# Editing a minibinder against a bacterial 5'-deoxynucleotidase

Target, a bacterial 5'-deoxynucleotidase: MYHFFAMLSRMKYINRWGLMRNTRSENICEHSLEVALVAHALATIGNQKFGKAYNPERAAMLAVLHDASEIITGDMPTPVKYHSEEIRRAYAEVEDMAVEHLVSMLPEDLRDQYREIMTMSGEEDQTLRPLVKAADKISAVIKCVEERRSGNRDFSQAEQTITQAIRDMGLPEADYFMKEFLPSYGLTIEEQDYTREAGLKFAESSQMVFSKVLQSAQPKRKRRS

Starting binder, 90 residues: DDDDDDDDDDDDDRFEESLKKQKKLREFIQAFQEKIKAYFEDNDDDDDDDDDDDDGFFGGLKKFVKKNEKELLKILKAMKKVLIELLELS

This is the structural model for those sequences.
């Protein structure tokens, strides 16, 4: 009897954003699915619009499992994990052991394949890592947008900071997604169904909020003078 | 089989030890996360943003980690040790 997939199912019990007041909890399982959908989209956009040769299905699979070690370690913010070289190295060692612990719950003939996915060590995976990272950040912005739509302003700074981090990655695929797809996450289902003028007006307002976030990420004219 | 058995006693002991170690792993991270949460709840007003580049929450988080770096390293090393022990039990 092997426990690997039952352990992966426990991703639904690990909540993200534990330091924030959440209108709706987000667990790692639903986060991982969203990152997989976005990673696939980024790879597809790269291929169709920017002349890339990504494997979108591989990007999605890497994203599905990118946070699986958090079943062992729990959710930890990026600034904590990468605070110093010593912490980064110590945390990476814990993650490596957590991956080995999970992989040991597989039959031996399956272990290399799942280790490769979970460590992103396959032939294509170094090229796909930036897309998975961008998709992870985009999922975080989606959470911020959804909380703001629910009237929660506590995510406003996170929204701005993560949006700027996405822009700083310099990935045209991510910039395209942020411009053309992200505004829709602020809409109701009726507005998304292209219901008449109300839907169009709300979509324009969401586009305007995104534009303001991008503008505030530019150097402020603090007016340096 | 029906004899129930010296082997069951050893397996029960390993299982109980495994459960204790798994609980310990969760407690390491949970305790540190609660300390972070308490820090922000106590310092939510006019945090010093003049040196933190407008990152507010993230800047405060970086400051907290800098102040508690030795504790975090100790926790991470203890977690690695417990994970090695869990692999040895399996």

The site combined a helical, largely nonpolar face of the target, running from H83 to H101, with the neighboring I72 and T73 and loops around L19 and P77. The binder's second helix lay along this face, while its first helix reached the target's T73, D75 and L19. All structures and effects here came from prediction and may not reflect real binding.

Each mutant was built on and compared with the best design so far, called the template.

## Around the target's L19 and P79

When F32→E + F58→Y was modeled, the complex was greatly destabilized. Binder F32 had only grazed target V80, whereas binder F58 had nestled against the target's P79, A158, T161 and I162. The mutant could not be placed with confidence. A new charge or hydroxyl beside nonpolar surface may have been costly, but the edits could not be separated.

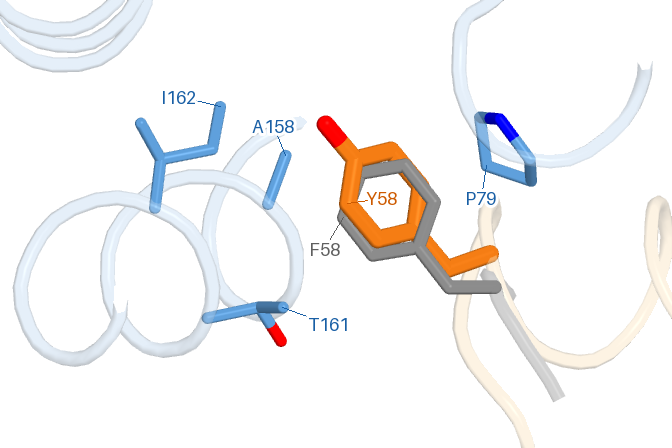
F58→Y beside target P79, A158, T161 and I162, with the old side chain in gray, the new one in orange and target residues in blue. Only one of the repeated predictions is pictured each time, with dashes for its possible hydrogen bonds; a bond that most other predictions lack is treated as absent in the text.

Next came I29→S + F57→R + M79→H, which lowered the predicted affinity. Binder S29 lost isoleucine's contact with target T73, and binder H79 kept target V94 but also let go of T73. Binder R57 traded packing on the target's L19 and M20 for a hydrogen bond to the L19 backbone. That bond, and new packing of binder F32 on target V80, apparently did not repay the lost nonpolar contact.

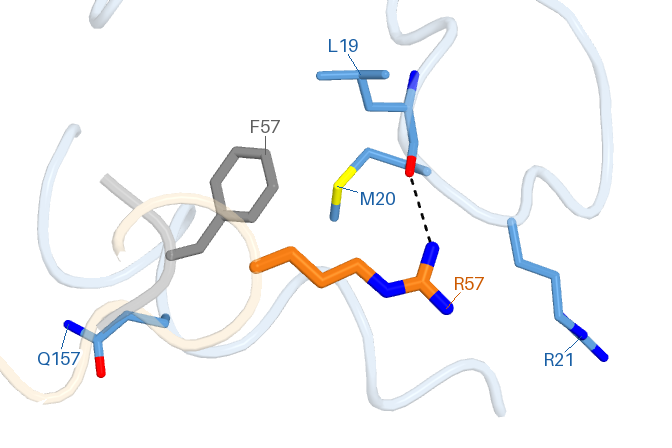
F57→R with target L19, M20, R21 and Q157.

With F57→W + F58→Y + E69→P applied, predicted binding was sharply reduced. No reliable pose emerged. The binder's phenylalanines had covered the target's L19, M20 and P79, and its E69 had hydrogen-bonded to target S84. Larger rings may have fitted poorly, and proline, which lacks a backbone NH, may have disrupted the second helix.

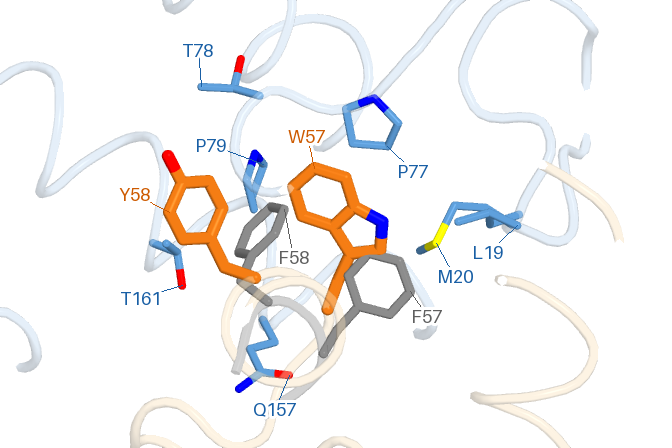
F57→W + F58→Y, laid onto the template's pose, with target L19, M20, P77, P79 and their neighbors.

## Along both binder helices

According to the prediction, Q33→R + K66→F + L83→F bound far worse than the template. Binder Q33 had hydrogen-bonded to the backbone of target D75, binder K66 had rested on target H83, and binder L83 had sat among the target's I72, M97, A98 and H101. Every replacement was bulkier, so crowding was plausible, though the pose was too uncertain to show where.

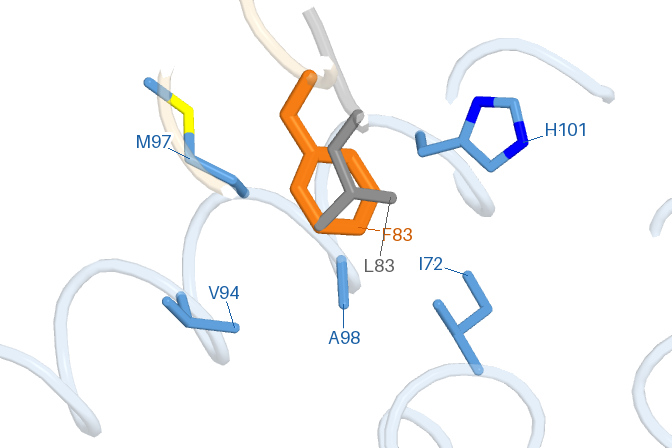
L83→F among target I72, V94, M97, A98 and H101.

Modeling I36→Y + D54→S + S90→W strongly destabilized the complex. Binder I36 had packed on target L19, the backbone of binder D54 had hydrogen-bonded to target Q157, and binder S90 had brushed target S104. None of the replacements held a steady contact, although binder Q33 now leaned on target L19. The large aromatics seemingly found no surface to settle on.

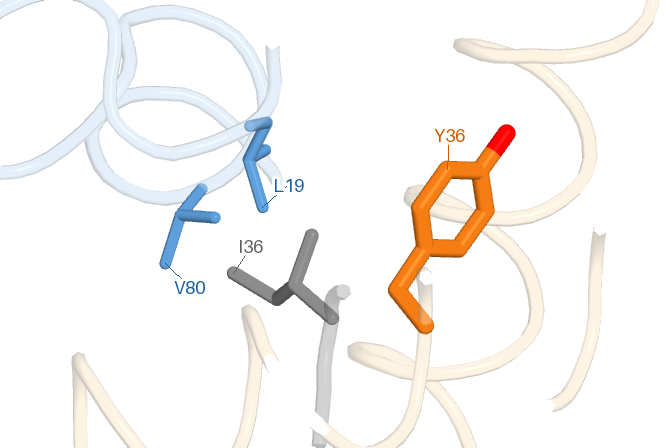
I36→Y near target L19 and V80.

For K37→L + L83→F, the computed affinity fell below the template's. Binder L37 packed on target L19, which the lysine had hardly reached, and binder F83 kept leucine's partners. However, binder L87 lost target E100. The ring may have nudged the end of the helix, but the contacts did not clearly explain the decline.

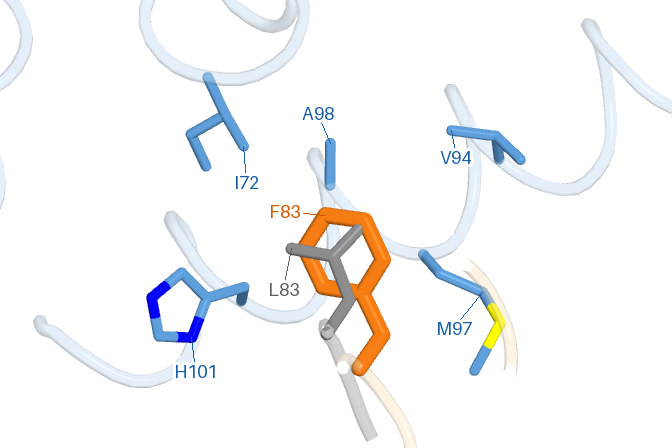
L83→F with target I72, V94, M97, A98 and H101.

With K37→F + M79→Y in place, binding was predicted to be much weaker. The model found no convincing arrangement. Binder K37 had been marginal to the interface, while binder M79 had lain against the target's T73 and V94, where a rigid ring may have fitted less easily than flexible methionine.

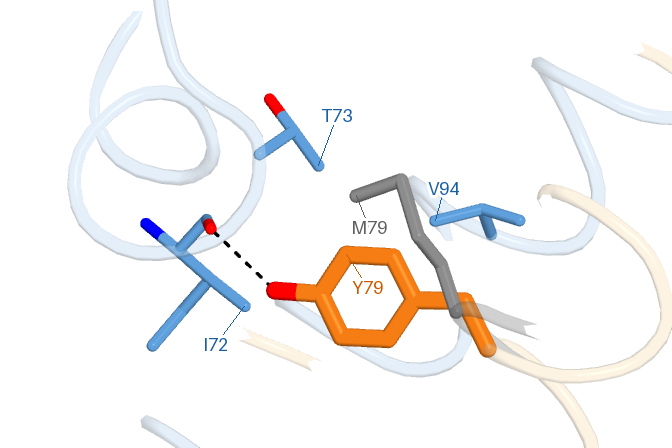
M79→Y beside target I72, T73 and V94.

The L72→F + S90→P mutant was predicted to bind about as well as the template. Binder F72 kept target I87 and also reached the target's M76, V80 and Y91. Meanwhile binder P90 made no lasting contact, and binder L83 lost target I72. There was evidently room for a ring at position 72, but the broader contact brought this pair no net gain.

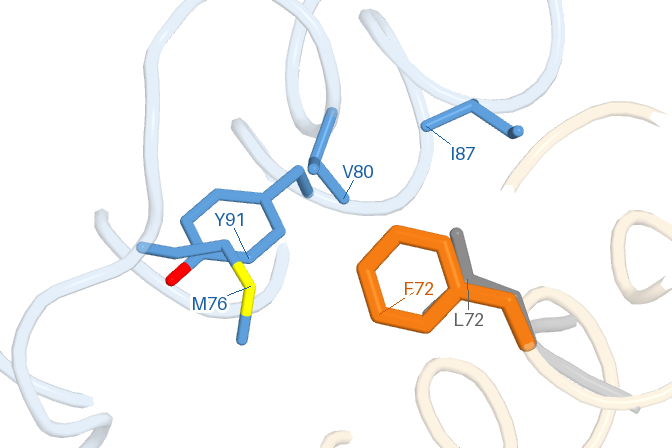
L72→F against target M76, V80, I87 and Y91.

## The nonpolar stripe of the second helix

When F57→E + L73→N + L83→K was modeled, the complex became far less stable. Its geometry could not be trusted. These binder positions had covered, respectively, the target's L19 and M20, its E86 and I87, and its patch around M97. Polar and charged groups must shed water to sit on such mostly nonpolar surfaces, a likely reason for the loss.

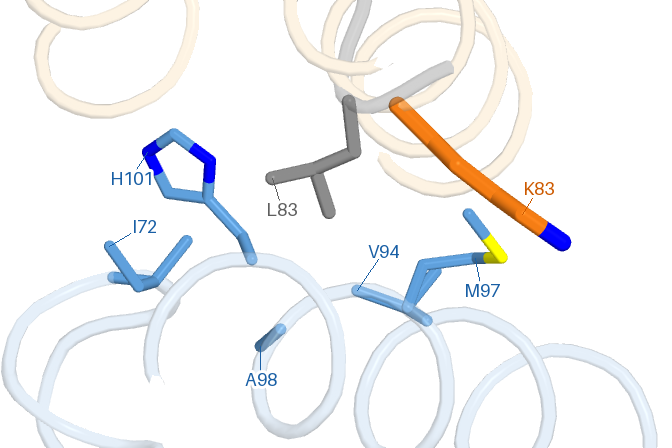
L83→K, laid onto the template's pose, with target I72, V94, M97, A98 and H101.

The combination I36→N + L61→F + K80→R lowered the expected affinity greatly. Binder N36 still touched target L19, and binder R80 preserved the salt bridge to target E93. Binder F61 kept the target's P79 and V80 but exchanged P77 for L19. Elsewhere, binder I29 lost target T73 and binder F58 lost target A158. These changes suggested a disturbed fit but hardly explained so large a drop.

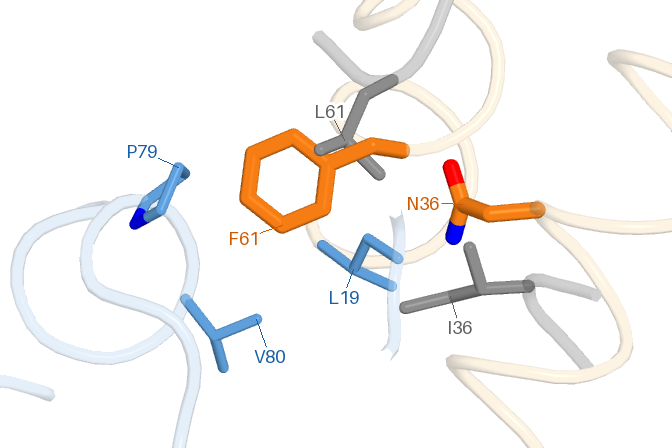
L61→F + I36→N with target L19, P79 and V80, the old binder laid onto the new pose.

With L61→A + L73→A + M79→L applied, modeled binding was severely reduced. The binder had no well-defined position on the target. Binder L61 had covered the target's P77, P79 and V80, and binder L73 its E86 and I87, surfaces that alanine was probably too short to reach. Branched leucine may also have suited the target's T73 and V94 less well than methionine.

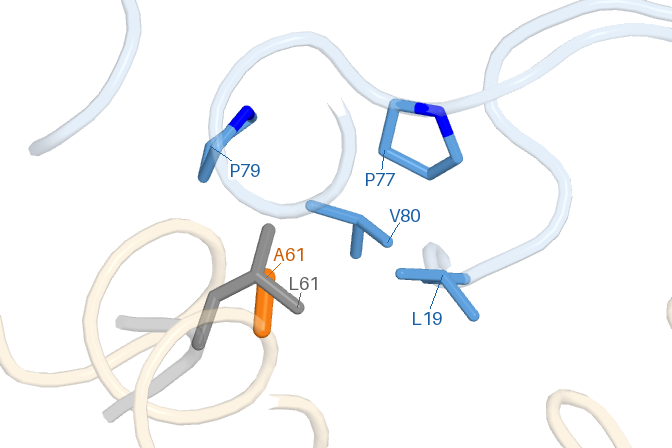
L61→A near target L19, P77, P79 and V80.

## Around the target's G74–P77 loop

According to the prediction, I29→F + V65→L + L76→I bound better than the template. The pose shifted, and binder F29 lay on the target's M76, P77 and V80, where isoleucine had met only T73. Binder L65 retained the target's V80 and H83, while binder I76 kept A90 and Y91 and exchanged V94 for I87.

Binder R26 also gained a hydrogen bond to the backbone of target I71, and binder Q33 and L72 gained packing on target L19 and V80, respectively. Packing on the target's P77, E93 and I72 was lost by binder L61, K80 and L83, in that order. The ring's coverage of the loop was a plausible benefit, though no edit was tested alone. This mutant became the template.

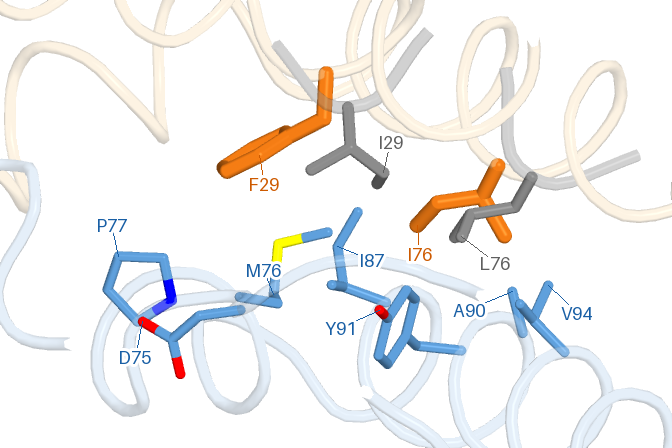
L76→I + I29→F with target D75, M76, P77, I87, A90, Y91 and V94.

When L25→I + Q33→M was modeled, the complex was stabilized. Binder I25 packed on target I72, which leucine had only skimmed. Binder M33 spread over the target's G18, L19 and P77, where glutamine had rested on L19 alone. Binder F29 moved off the target's P77 and V80 onto T73, G74 and D75, and binder S90 lost a hydrogen bond to target H101. A flexible, nonpolar methionine probably suited the surface between the loops, though the credit belonged to the pair. Both edits were carried into the new template.

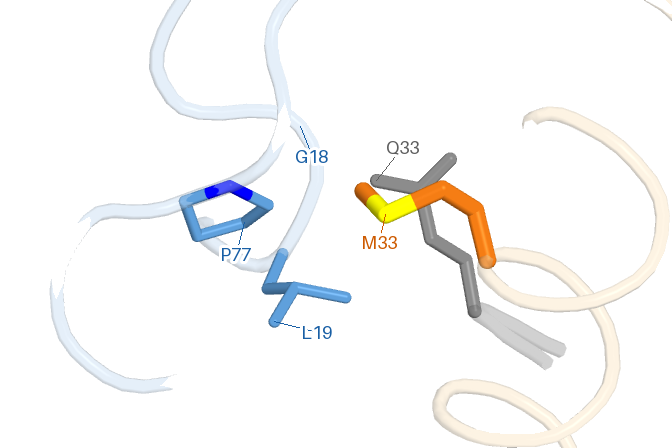
Q33→M against target G18, L19 and P77.

## The target's E93 and the edge near H3

For F57→I + I76→M + K80→E, the predicted affinity fell far below the template's. Binder I57 gave up phenylalanine's packing on the target's L19 and M20, only grazing M20 and D154. Methionine at binder position 76 kept isoleucine's partners, while binder L87 lost target M97. Binder E80 replaced the salt bridge to target E93 with a nearby like charge. Repulsion and the lost ring were both likely costs.

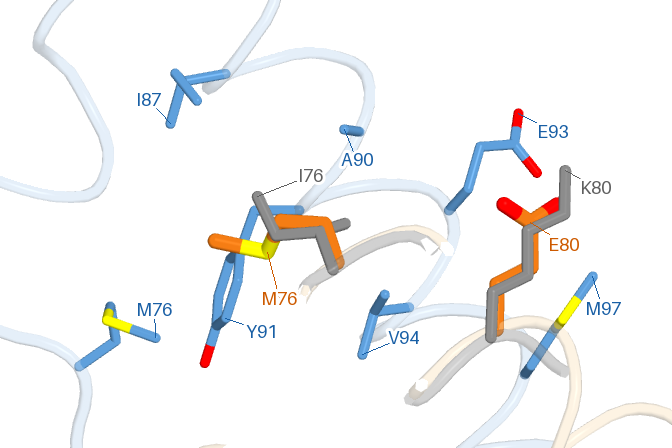
I76→M + K80→E with target I87, A90, Y91, E93, M97 and their neighbors.

With F15→Y + D50→Q applied, predicted binding was essentially maintained. Binder Y15 packed on target H3 as phenylalanine had, and binder position 50, in a loop, still had no stable partner. Binder S90 gained a hydrogen bond to target S104, to no apparent benefit. The template was kept.

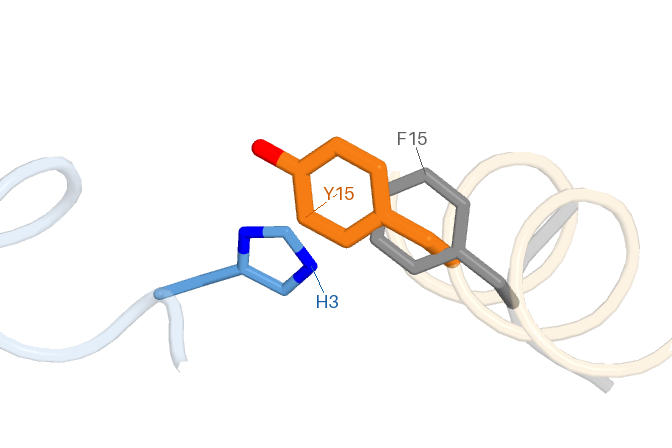
F15→Y beside target H3.

The I25→L + I76→V + K80→D mutant was expected to bind far worse than the template. Binder L25 still packed on target I72, but the shorter binder V76 lost target I87. Binder D80 put a negative charge beside target E93 in place of the salt bridge. Binder F15 also lost target H3, and binder Q22 lost target I72 and its hydrogen bond to H101. An acid at position 80 had again accompanied a large drop, consistent with repulsion, although it was never isolated.

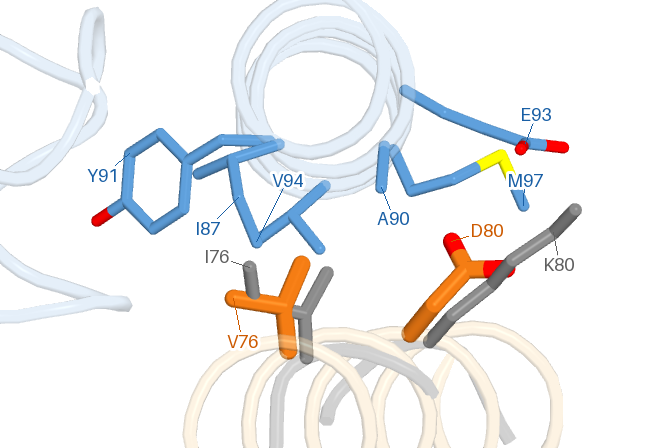
I76→V + K80→D with target I87, A90, Y91, E93, V94 and M97.

## The complex as a whole

The best design carried L25→I + I29→F + Q33→M + V65→L + L76→I. It was predicted to bind far better than the starting binder, with a confidently modeled interface.

Its sequence: DDDDDDDDDDDDDRFEESLKKQKKIREFFQAFMEKIKAYFEDNDDDDDDDDDDDDGFFGGLKKFLKKNEKELLKIIKAMKKVLIELLELS

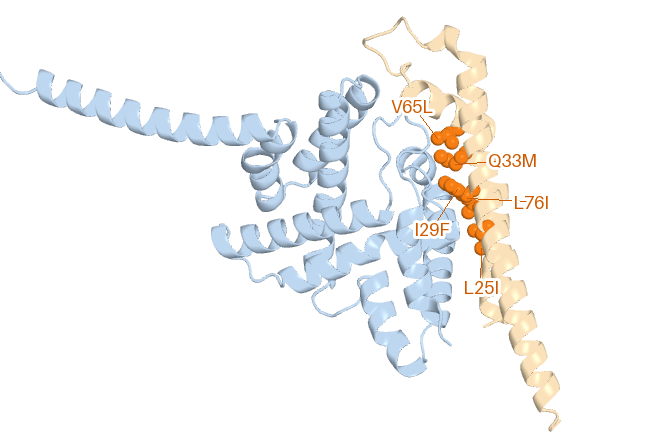
The whole final complex, with the target in pale blue, the binder in pale orange and side chains that differ from the start as orange spheres.

## What this target wants

The predictions favored a continuous nonpolar stripe on the binder's second helix. Binder F57, F58 and L61 covered the target's L19, M20 and P79; binder L65, L72, L73 and I76 followed the target from V80 to Y91; and binder M79, L83, I84, L86 and L87 continued from V94 to H101. Binder K80 supplied a positive charge opposite target E93, and binder E69 hydrogen-bonded to the target's H83 and S84.

On the first helix, the favored set was a branched I25 on target I72, an aromatic F29 along the target's T73 to M76, and nonpolar M33 and I36 at target L19.

Because edits came in groups, the warnings were less certain for any single position. The predictions disfavored mutants with an acid at binder position 80, polar or much smaller residues in the stripe, proline within the second helix, replacements for F57 or F58, or rings at 36, 61, 79 or 83. Rings at 15 and 72 were tolerated without gain, so extra contact alone did not ensure better predicted binding.